# Fitting a nanobody to a HIT domain protein

The surface this nanobody covers, on a HIT domain-containing protein from Corynebacterium, is made mostly of loops. Nonpolar side chains cluster around a helix near the start of the target's chain, and several acidic residues lie alongside them.

The target sequence: MASVFSKIINGELPARFVYRDETCVAFLSIEPLRYGHTLVVPIEEVDKWTDLDPQTWAHLNEVALEIGGAIKTAFNTPRTGYIIAGFDVPHTHIHLFPTEKMEEYDFAKAFDADNTDDAAMDEAAARIRQHLGCNEEGFREED

The starting nanobody: EVQLVESGGGLVQAGGSLRLSCVASGITKLRYAYAWYRQPPGNERDWVATIIGKWTNYADSVKGRFTVSRDNAKNTLYLQMNSLEPEDTATYYCWDDYHNIWGQGTLVTVSS

In silico complex, binder last:
Amino acid sequence: MASVFSKIINGELPARFVYRDETCVAFLSIEPLRYGHTLVVPIEEVDKWTDLDPQTWAHLNEVALEIGGAIKTAFNTPRTGYIIAGFDVPHTHIHLFPTEKMEEYDFAKAFDADNTDDAAMDEAAARIRQHLGCNEEGFREED
Amino acid sequence: EVQLVESGGGLVQAGGSLRLSCVASGITKLRYAYAWYRQPPGNERDWVATIIGKWTNYADSVKGRFTVSRDNAKNTLYLQMNSLEPEDTATYYCWDDYHNIWGQGTLVTVSS
């Protein structure tokens, strides 16, 4: 059965997309460490990032760099956190989150999925999209 | 290790109600993506309902009659089934979309 992230990519399950291209997507985590916590996910369902095709890996990180910059600016934090863990969902995903303290690197303190503020989540996605120039589906808009 | 155990199935008359439970063990808390499926006798497994965080969605055949919910304190998912019909007879499975794990199933029989 396809991973939960593959189902989000295919439109079977909802998400707040902030970026999309032919290789990957990015959408908000619904268990955020902080509002703005974003997952960068390859469309190809590969469990471990070390098994990715090198070109895909490079592209994911080009996207993560741009999104990471957008997050830092949009949330006015001194850093964007970057984590790959991968023990739960067997589909590679890069965690990017606005951060200002080491203590925030703690998944046990993340919001529960049913205990987030929808308006804050919507606003976070909109801010990131604005900095990336992307529409609500995550596609880059032309000027 | 994460395991799902369904319960609450049984025999019920048409028009009646049942509540199914799915208890998750081997985790400290429920994750955000779960679903209910059912397999009628001699048929393939069909999607029934999904819950992701606060979002829910239902198959057309059960909309308005079935409600999926969660109790994070008990690590339990529920499927409330009202106005049951003989066509709802099936083995009902819960599915953890996050860990890709099925429960063992619970049989619901709806008599006419």

Residues are numbered sequentially along each chain, without an antibody numbering scheme. Every structure and every effect on binding here is a computed prediction, with nothing measured. Each trial makes replacements in the working design, the best binder so far, and is compared with it. The replacements fall in the binder's recognition loops, CDR1, CDR2 and CDR3.

## 1. Positions 52 and 97

Do tyrosine in place of Ile52 and glutamate in place of Asp97 do anything to binding at all? Yes, they are predicted to strengthen it, and both enter the working design.

In CDR2, Ile52 rests only on the target's Leu13, whereas tyrosine also reaches Val4, Pro14 and Ile30. In CDR3, glutamate preserves aspartate's salt bridge to target Lys7. The ring's wider nonpolar coverage is the likelier explanation, though the two replacements are not tested separately.

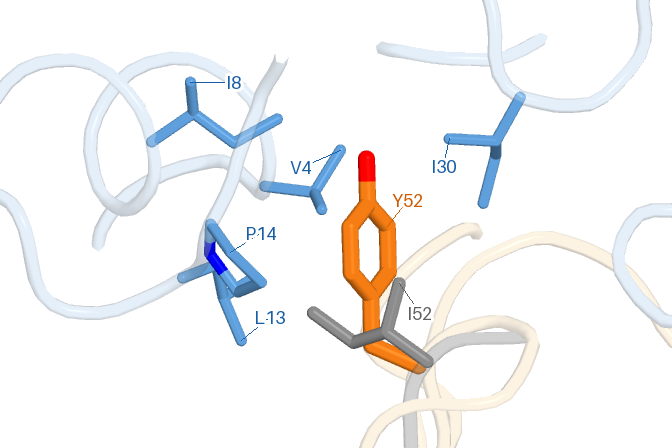
Tyrosine (orange) in place of Ile52 (gray), with target Val4, Ile8, Leu13, Pro14 and Ile30 in blue. The close-ups each come from a single predicted structure, whose polar contacts are dashed; only those that persist from model to model count as bonds in the text.

## 2. Positions 52, 53, 55 and 98

With aspartate in place of Tyr52, serine in place of Gly53, and phenylalanine in place of both Trp55 and Tyr98, would the binder's grip change? Yes, its predicted grip would loosen greatly, so the working design stays.

The variant cannot be placed reliably on the target. Putting a charge where Tyr52 meets a nonpolar patch is a plausible cause, but any of the four replacements could contribute.

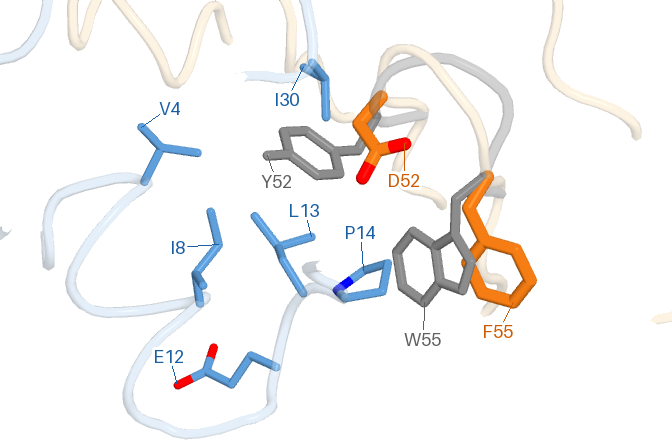
Aspartate in place of Tyr52 and phenylalanine in place of Trp55, laid onto the earlier pose near target Leu13 and Pro14.

## 3. Positions 31, 33, 55 and 98

Do aspartate in place of Arg31, tyrosine in place of Trp55, and leucine in place of both Ala33 and Tyr98 strengthen or weaken the complex? They strengthen the modelled complex greatly, and all four are carried forward.

In CDR1, Ala33 only grazes target Val4, while leucine lies against target Lys7 and Leu13, perhaps filling a gap. The binder's Tyr55 keeps tryptophan's partners, and its Leu98 touches target Asp88 as well as Val89.

Position 31 is more puzzling. Aspartate gains a hydrogen bond to the backbone of target Ala113, but gives up salt bridges to Glu31 and Asp88 and sits among negative charges. The set may succeed despite it.

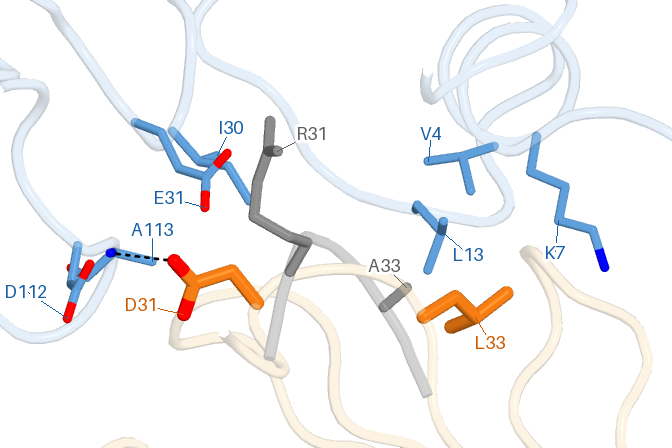
Aspartate in place of Arg31 and leucine in place of Ala33, with target Lys7, Leu13, Glu31 and Ala113.

## 4. Positions 31, 32, 52 and 97

Do threonine in place of Asp31, phenylalanine in place of Tyr32, leucine in place of Tyr52 and isoleucine in place of Glu97 make a better or a worse binder? A far worse one is predicted, and none is kept.

The binder's Leu52 holds target Leu13 and Ile30 but misses Val4 and Ile8, while binder positions 31 and 97 lose steady contact. Its Phe32 still meets the target, but the scattered losses seem to outweigh that.

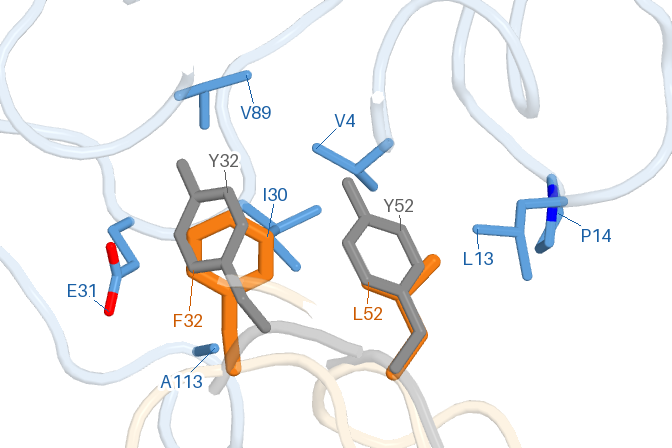
Phenylalanine in place of Tyr32 and leucine in place of Tyr52, with target Val4, Leu13, Ile30 and Glu31.

## 5. Positions 29 and 33

Do leucine in place of Lys29 and arginine in place of Leu33 affect binding at all? Yes, they weaken predicted binding sharply and are dropped.

No dependable arrangement of the complex emerges. In the working design, Lys29 only brushes target Glu31 and Asp112, while Leu33 sits against target Lys7 and Leu13. Arginine there would probably crowd the site and bring two positive charges together.

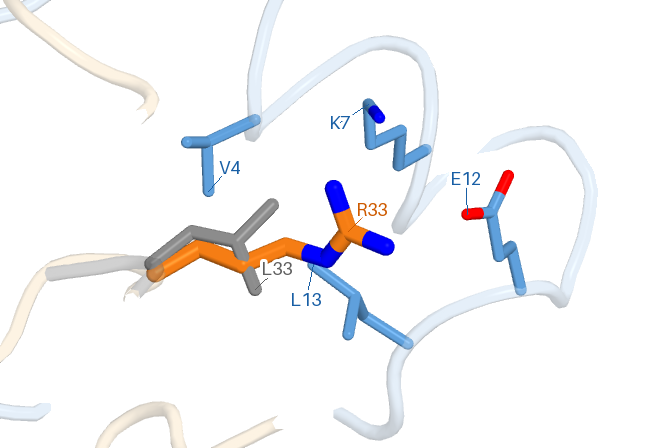
Arginine in place of Leu33, laid onto the earlier pose near target Lys7 and Leu13.

## 6. Positions 32 and 54

If the binder had lysine in place of Tyr32 and tryptophan in place of Lys54, would its grip tighten or loosen? It is expected to loosen greatly, so neither stays.

In CDR2, Lys54 forms a salt bridge with target Asp118 and a hydrogen bond to the backbone of Thr116. Tryptophan loses both, bonding to the backbone of target Ala113 instead. The binder's Lys32 trades packing against target Val4 and Val89 for a salt bridge to Glu31. The new polar contacts apparently cannot repay the losses.

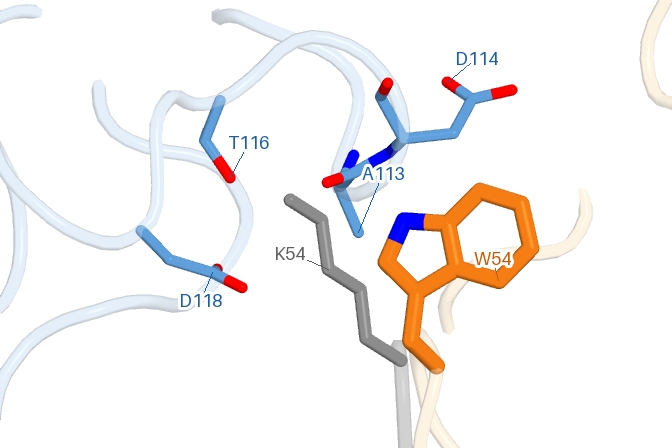
Tryptophan in place of Lys54, with target Ala113, Asp114, Thr116 and Asp118.

## 7. Position 55

Does phenylalanine in place of Tyr55 strengthen or weaken the complex? It does neither, with predicted binding about the same, and tyrosine remains.

Both rings lie against target Leu13 and Pro14, which suggests that the hydroxyl adds little at this CDR2 position.

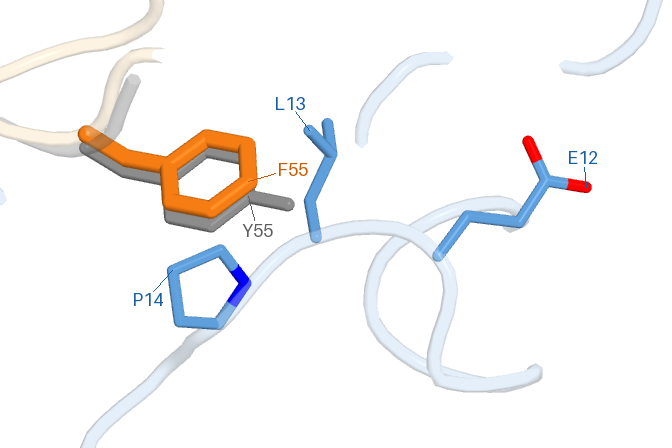
Phenylalanine in place of Tyr55, with target Glu12, Leu13 and Pro14.

## 8. Position 55

Can you judge whether serine in place of Tyr55 makes a better or a worse binder? A worse binder is predicted, and serine is set aside.

The short side chain still touches target Pro14 but no longer reaches Leu13. That lost nonpolar contact probably accounts for the decline.

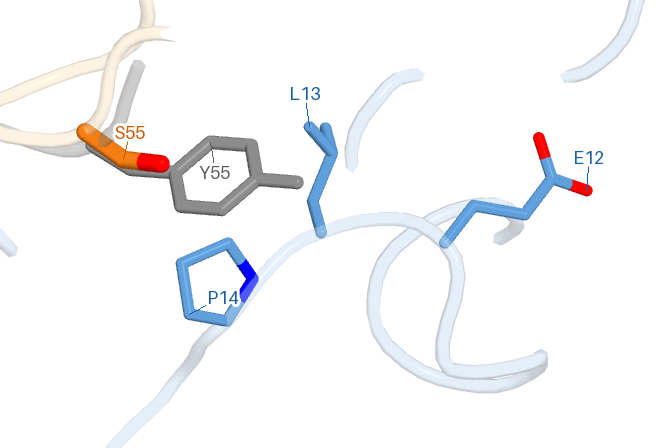
Serine in place of Tyr55, with target Glu12, Leu13 and Pro14.

## 9. Position 55

Does arginine in place of Tyr55 do anything to binding? Yes, it weakens computed binding greatly, and tyrosine stays.

Target Glu12 might look like a partner for arginine, yet the variant finds no trustworthy placement. Size alone seems insufficient, with target Leu13 and Pro14 better suited to an uncharged ring.

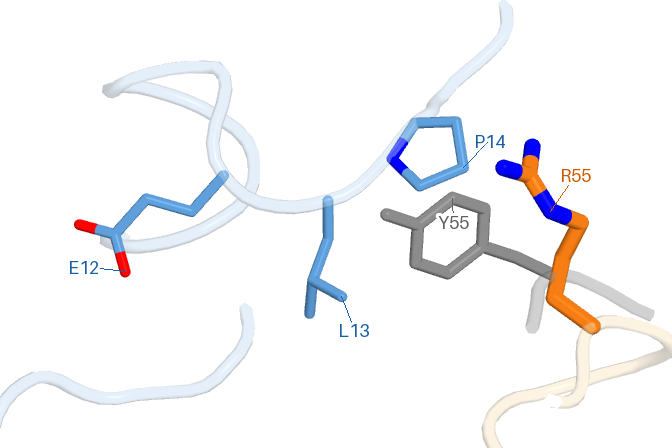
Arginine in place of Tyr55, with target Glu12, Leu13 and Pro14.

## 10. Positions 52 and 54

With methionine in place of Tyr52 and asparagine in place of Lys54, what would happen to the binder's grip? It would loosen greatly in the prediction, and both are discarded.

How this variant sits is uncertain. Methionine lacks tyrosine's broad face, and neutral asparagine cannot form the salt bridge to target Asp118, so either could be responsible.

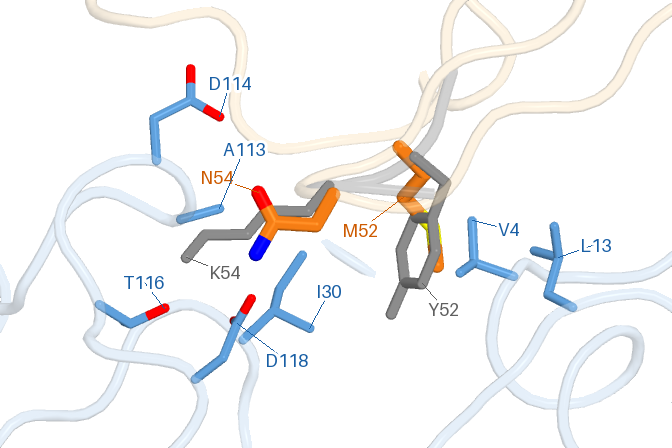
Methionine in place of Tyr52 and asparagine in place of Lys54, laid onto the earlier pose near target Leu13, Ile30 and Asp118.

## 11. Positions 32, 33, 55 and 98

Do lysine in place of Tyr32, proline in place of Tyr55, and isoleucine in place of both Leu33 and Leu98 strengthen or weaken the complex? They weaken the modelled complex severely, leaving the working design unchanged.

Proline loses the ring's hold on target Leu13 and Pro14. The binder's Ile33 meets target Val4 instead of Lys7 and Leu13, and its Ile98 lets go of target Val89. Lysine again pairs with target Glu31, apparently too little to offset the lost packing.

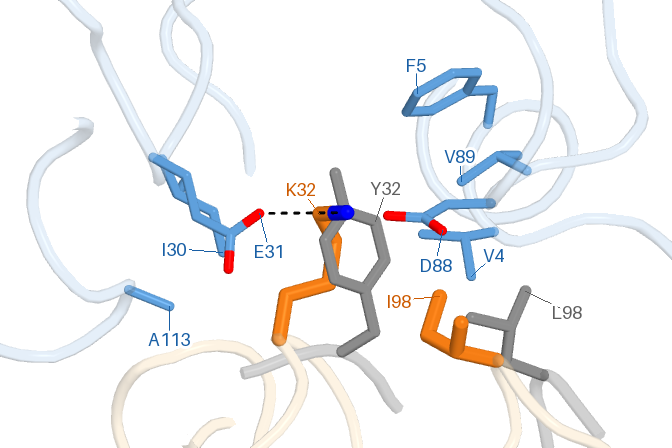
Lysine in place of Tyr32 and isoleucine in place of Leu98, with target Glu31, Asp88 and Val89.

## 12. Positions 33, 52, 55 and 98

Would you expect a better or a worse binder from histidine in place of Tyr52, lysine in place of Tyr55, and tyrosine in place of both Leu33 and Leu98? The prediction is a far worse binder, and none is adopted.

The complex is too uncertain to show new contacts. Three side chains around target Leu13 change at once, so added bulk, polarity or charge could each spoil the fit.

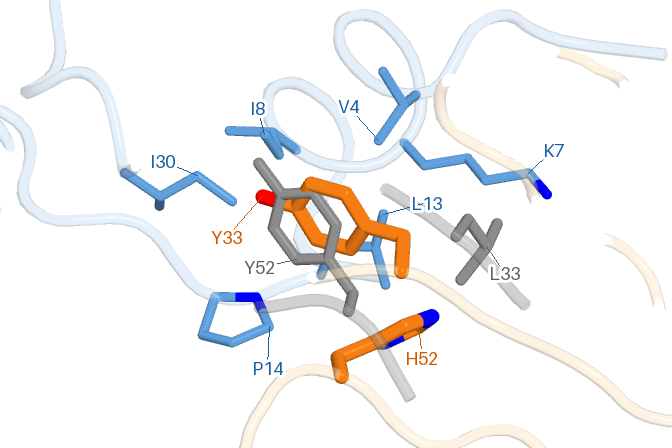
Tyrosine in place of Leu33 and histidine in place of Tyr52, with target Val4, Lys7, Leu13 and Ile30.

## 13. Position 99

Does arginine in place of His99 do anything to binding at all? Yes, it strengthens predicted binding and joins the working design.

Neither side chain at this CDR3 position touches the target steadily, so direct contacts do not explain the gain. The effect may be indirect: the binder's Tyr32, Leu33 and Tyr52 pick up target Ala113, Val4 and Pro14 respectively, and its Asp31 no longer lies close to target Glu31 and Asp112.

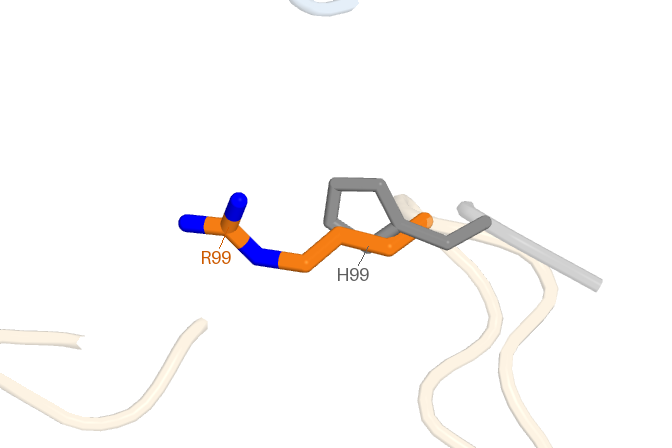
Arginine in place of His99, with no target residue near enough to draw.

## 14. Positions 52 and 53

If the binder had phenylalanine in place of Tyr52 and serine in place of Gly53, would its grip change? Yes, its computed grip would loosen greatly, and neither is retained.

No convincing bound arrangement appears. Tyrosine's hydroxyl may matter here, or glycine may permit a close approach to target Ile30, Ala113 and Asp114 that serine obstructs. The trial cannot separate these possibilities.

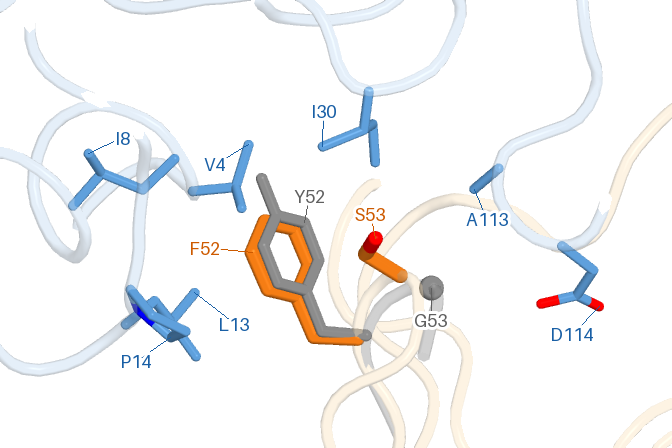
Phenylalanine in place of Tyr52 and serine in place of Gly53, with target Leu13, Ile30, Ala113 and Asp114.

## 15. Position 52

Does asparagine in place of Tyr52 strengthen or weaken the complex? It weakens the predicted complex greatly, so tyrosine stays.

This replacement alone leaves the binder's placement in doubt. A small polar amide presumably cannot cover target Val4, Leu13, Pro14 and Ile30 as the ring does.

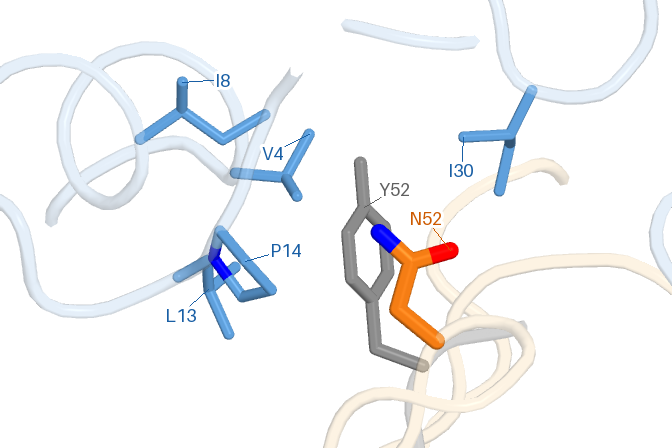
Asparagine in place of Tyr52, with target Val4, Leu13, Pro14 and Ile30.

## What this target wants from a binder

The best design comes from trial 13 and is predicted, with a confidently modelled interface, to bind far better than the start. Its new residues are Asp31, Leu33, Tyr52, Tyr55, Glu97, Leu98 and Arg99.

Its sequence: EVQLVESGGGLVQAGGSLRLSCVASGITKLDYLYAWYRQPPGNERDWVATIYGKYTNYADSVKGRFTVSRDNAKNTLYLQMNSLEPEDTATYYCWDELRNIWGQGTLVTVSS

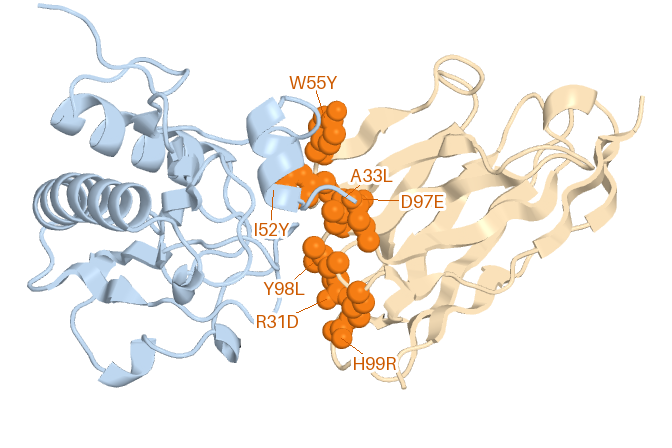
The final complex, with the target pale blue, the binder pale orange and the side chains that differ from the start as orange spheres.

The predictions favor covering the target's nonpolar patch around Leu13 with tyrosine at binder position 52 and an uncharged ring at 55, where tyrosine and phenylalanine do comparably. Leucines at 33 and 98, Tyr32 and Gly53 also belong to the favored binder, though they are only tested alongside other replacements.

Around that patch, the favored design pairs opposite charges: binder Lys54 with target Asp118, binder Glu97 with target Lys7, binder Arg70 with target Asp114, and binder Lys29 with target Glu31 and Asp112. Arginine at 99 is favored without any steady contact. The predictions argue against small polar side chains at 52 or 55, against charges facing the nonpolar patch, and against giving up broad packing for one new salt bridge.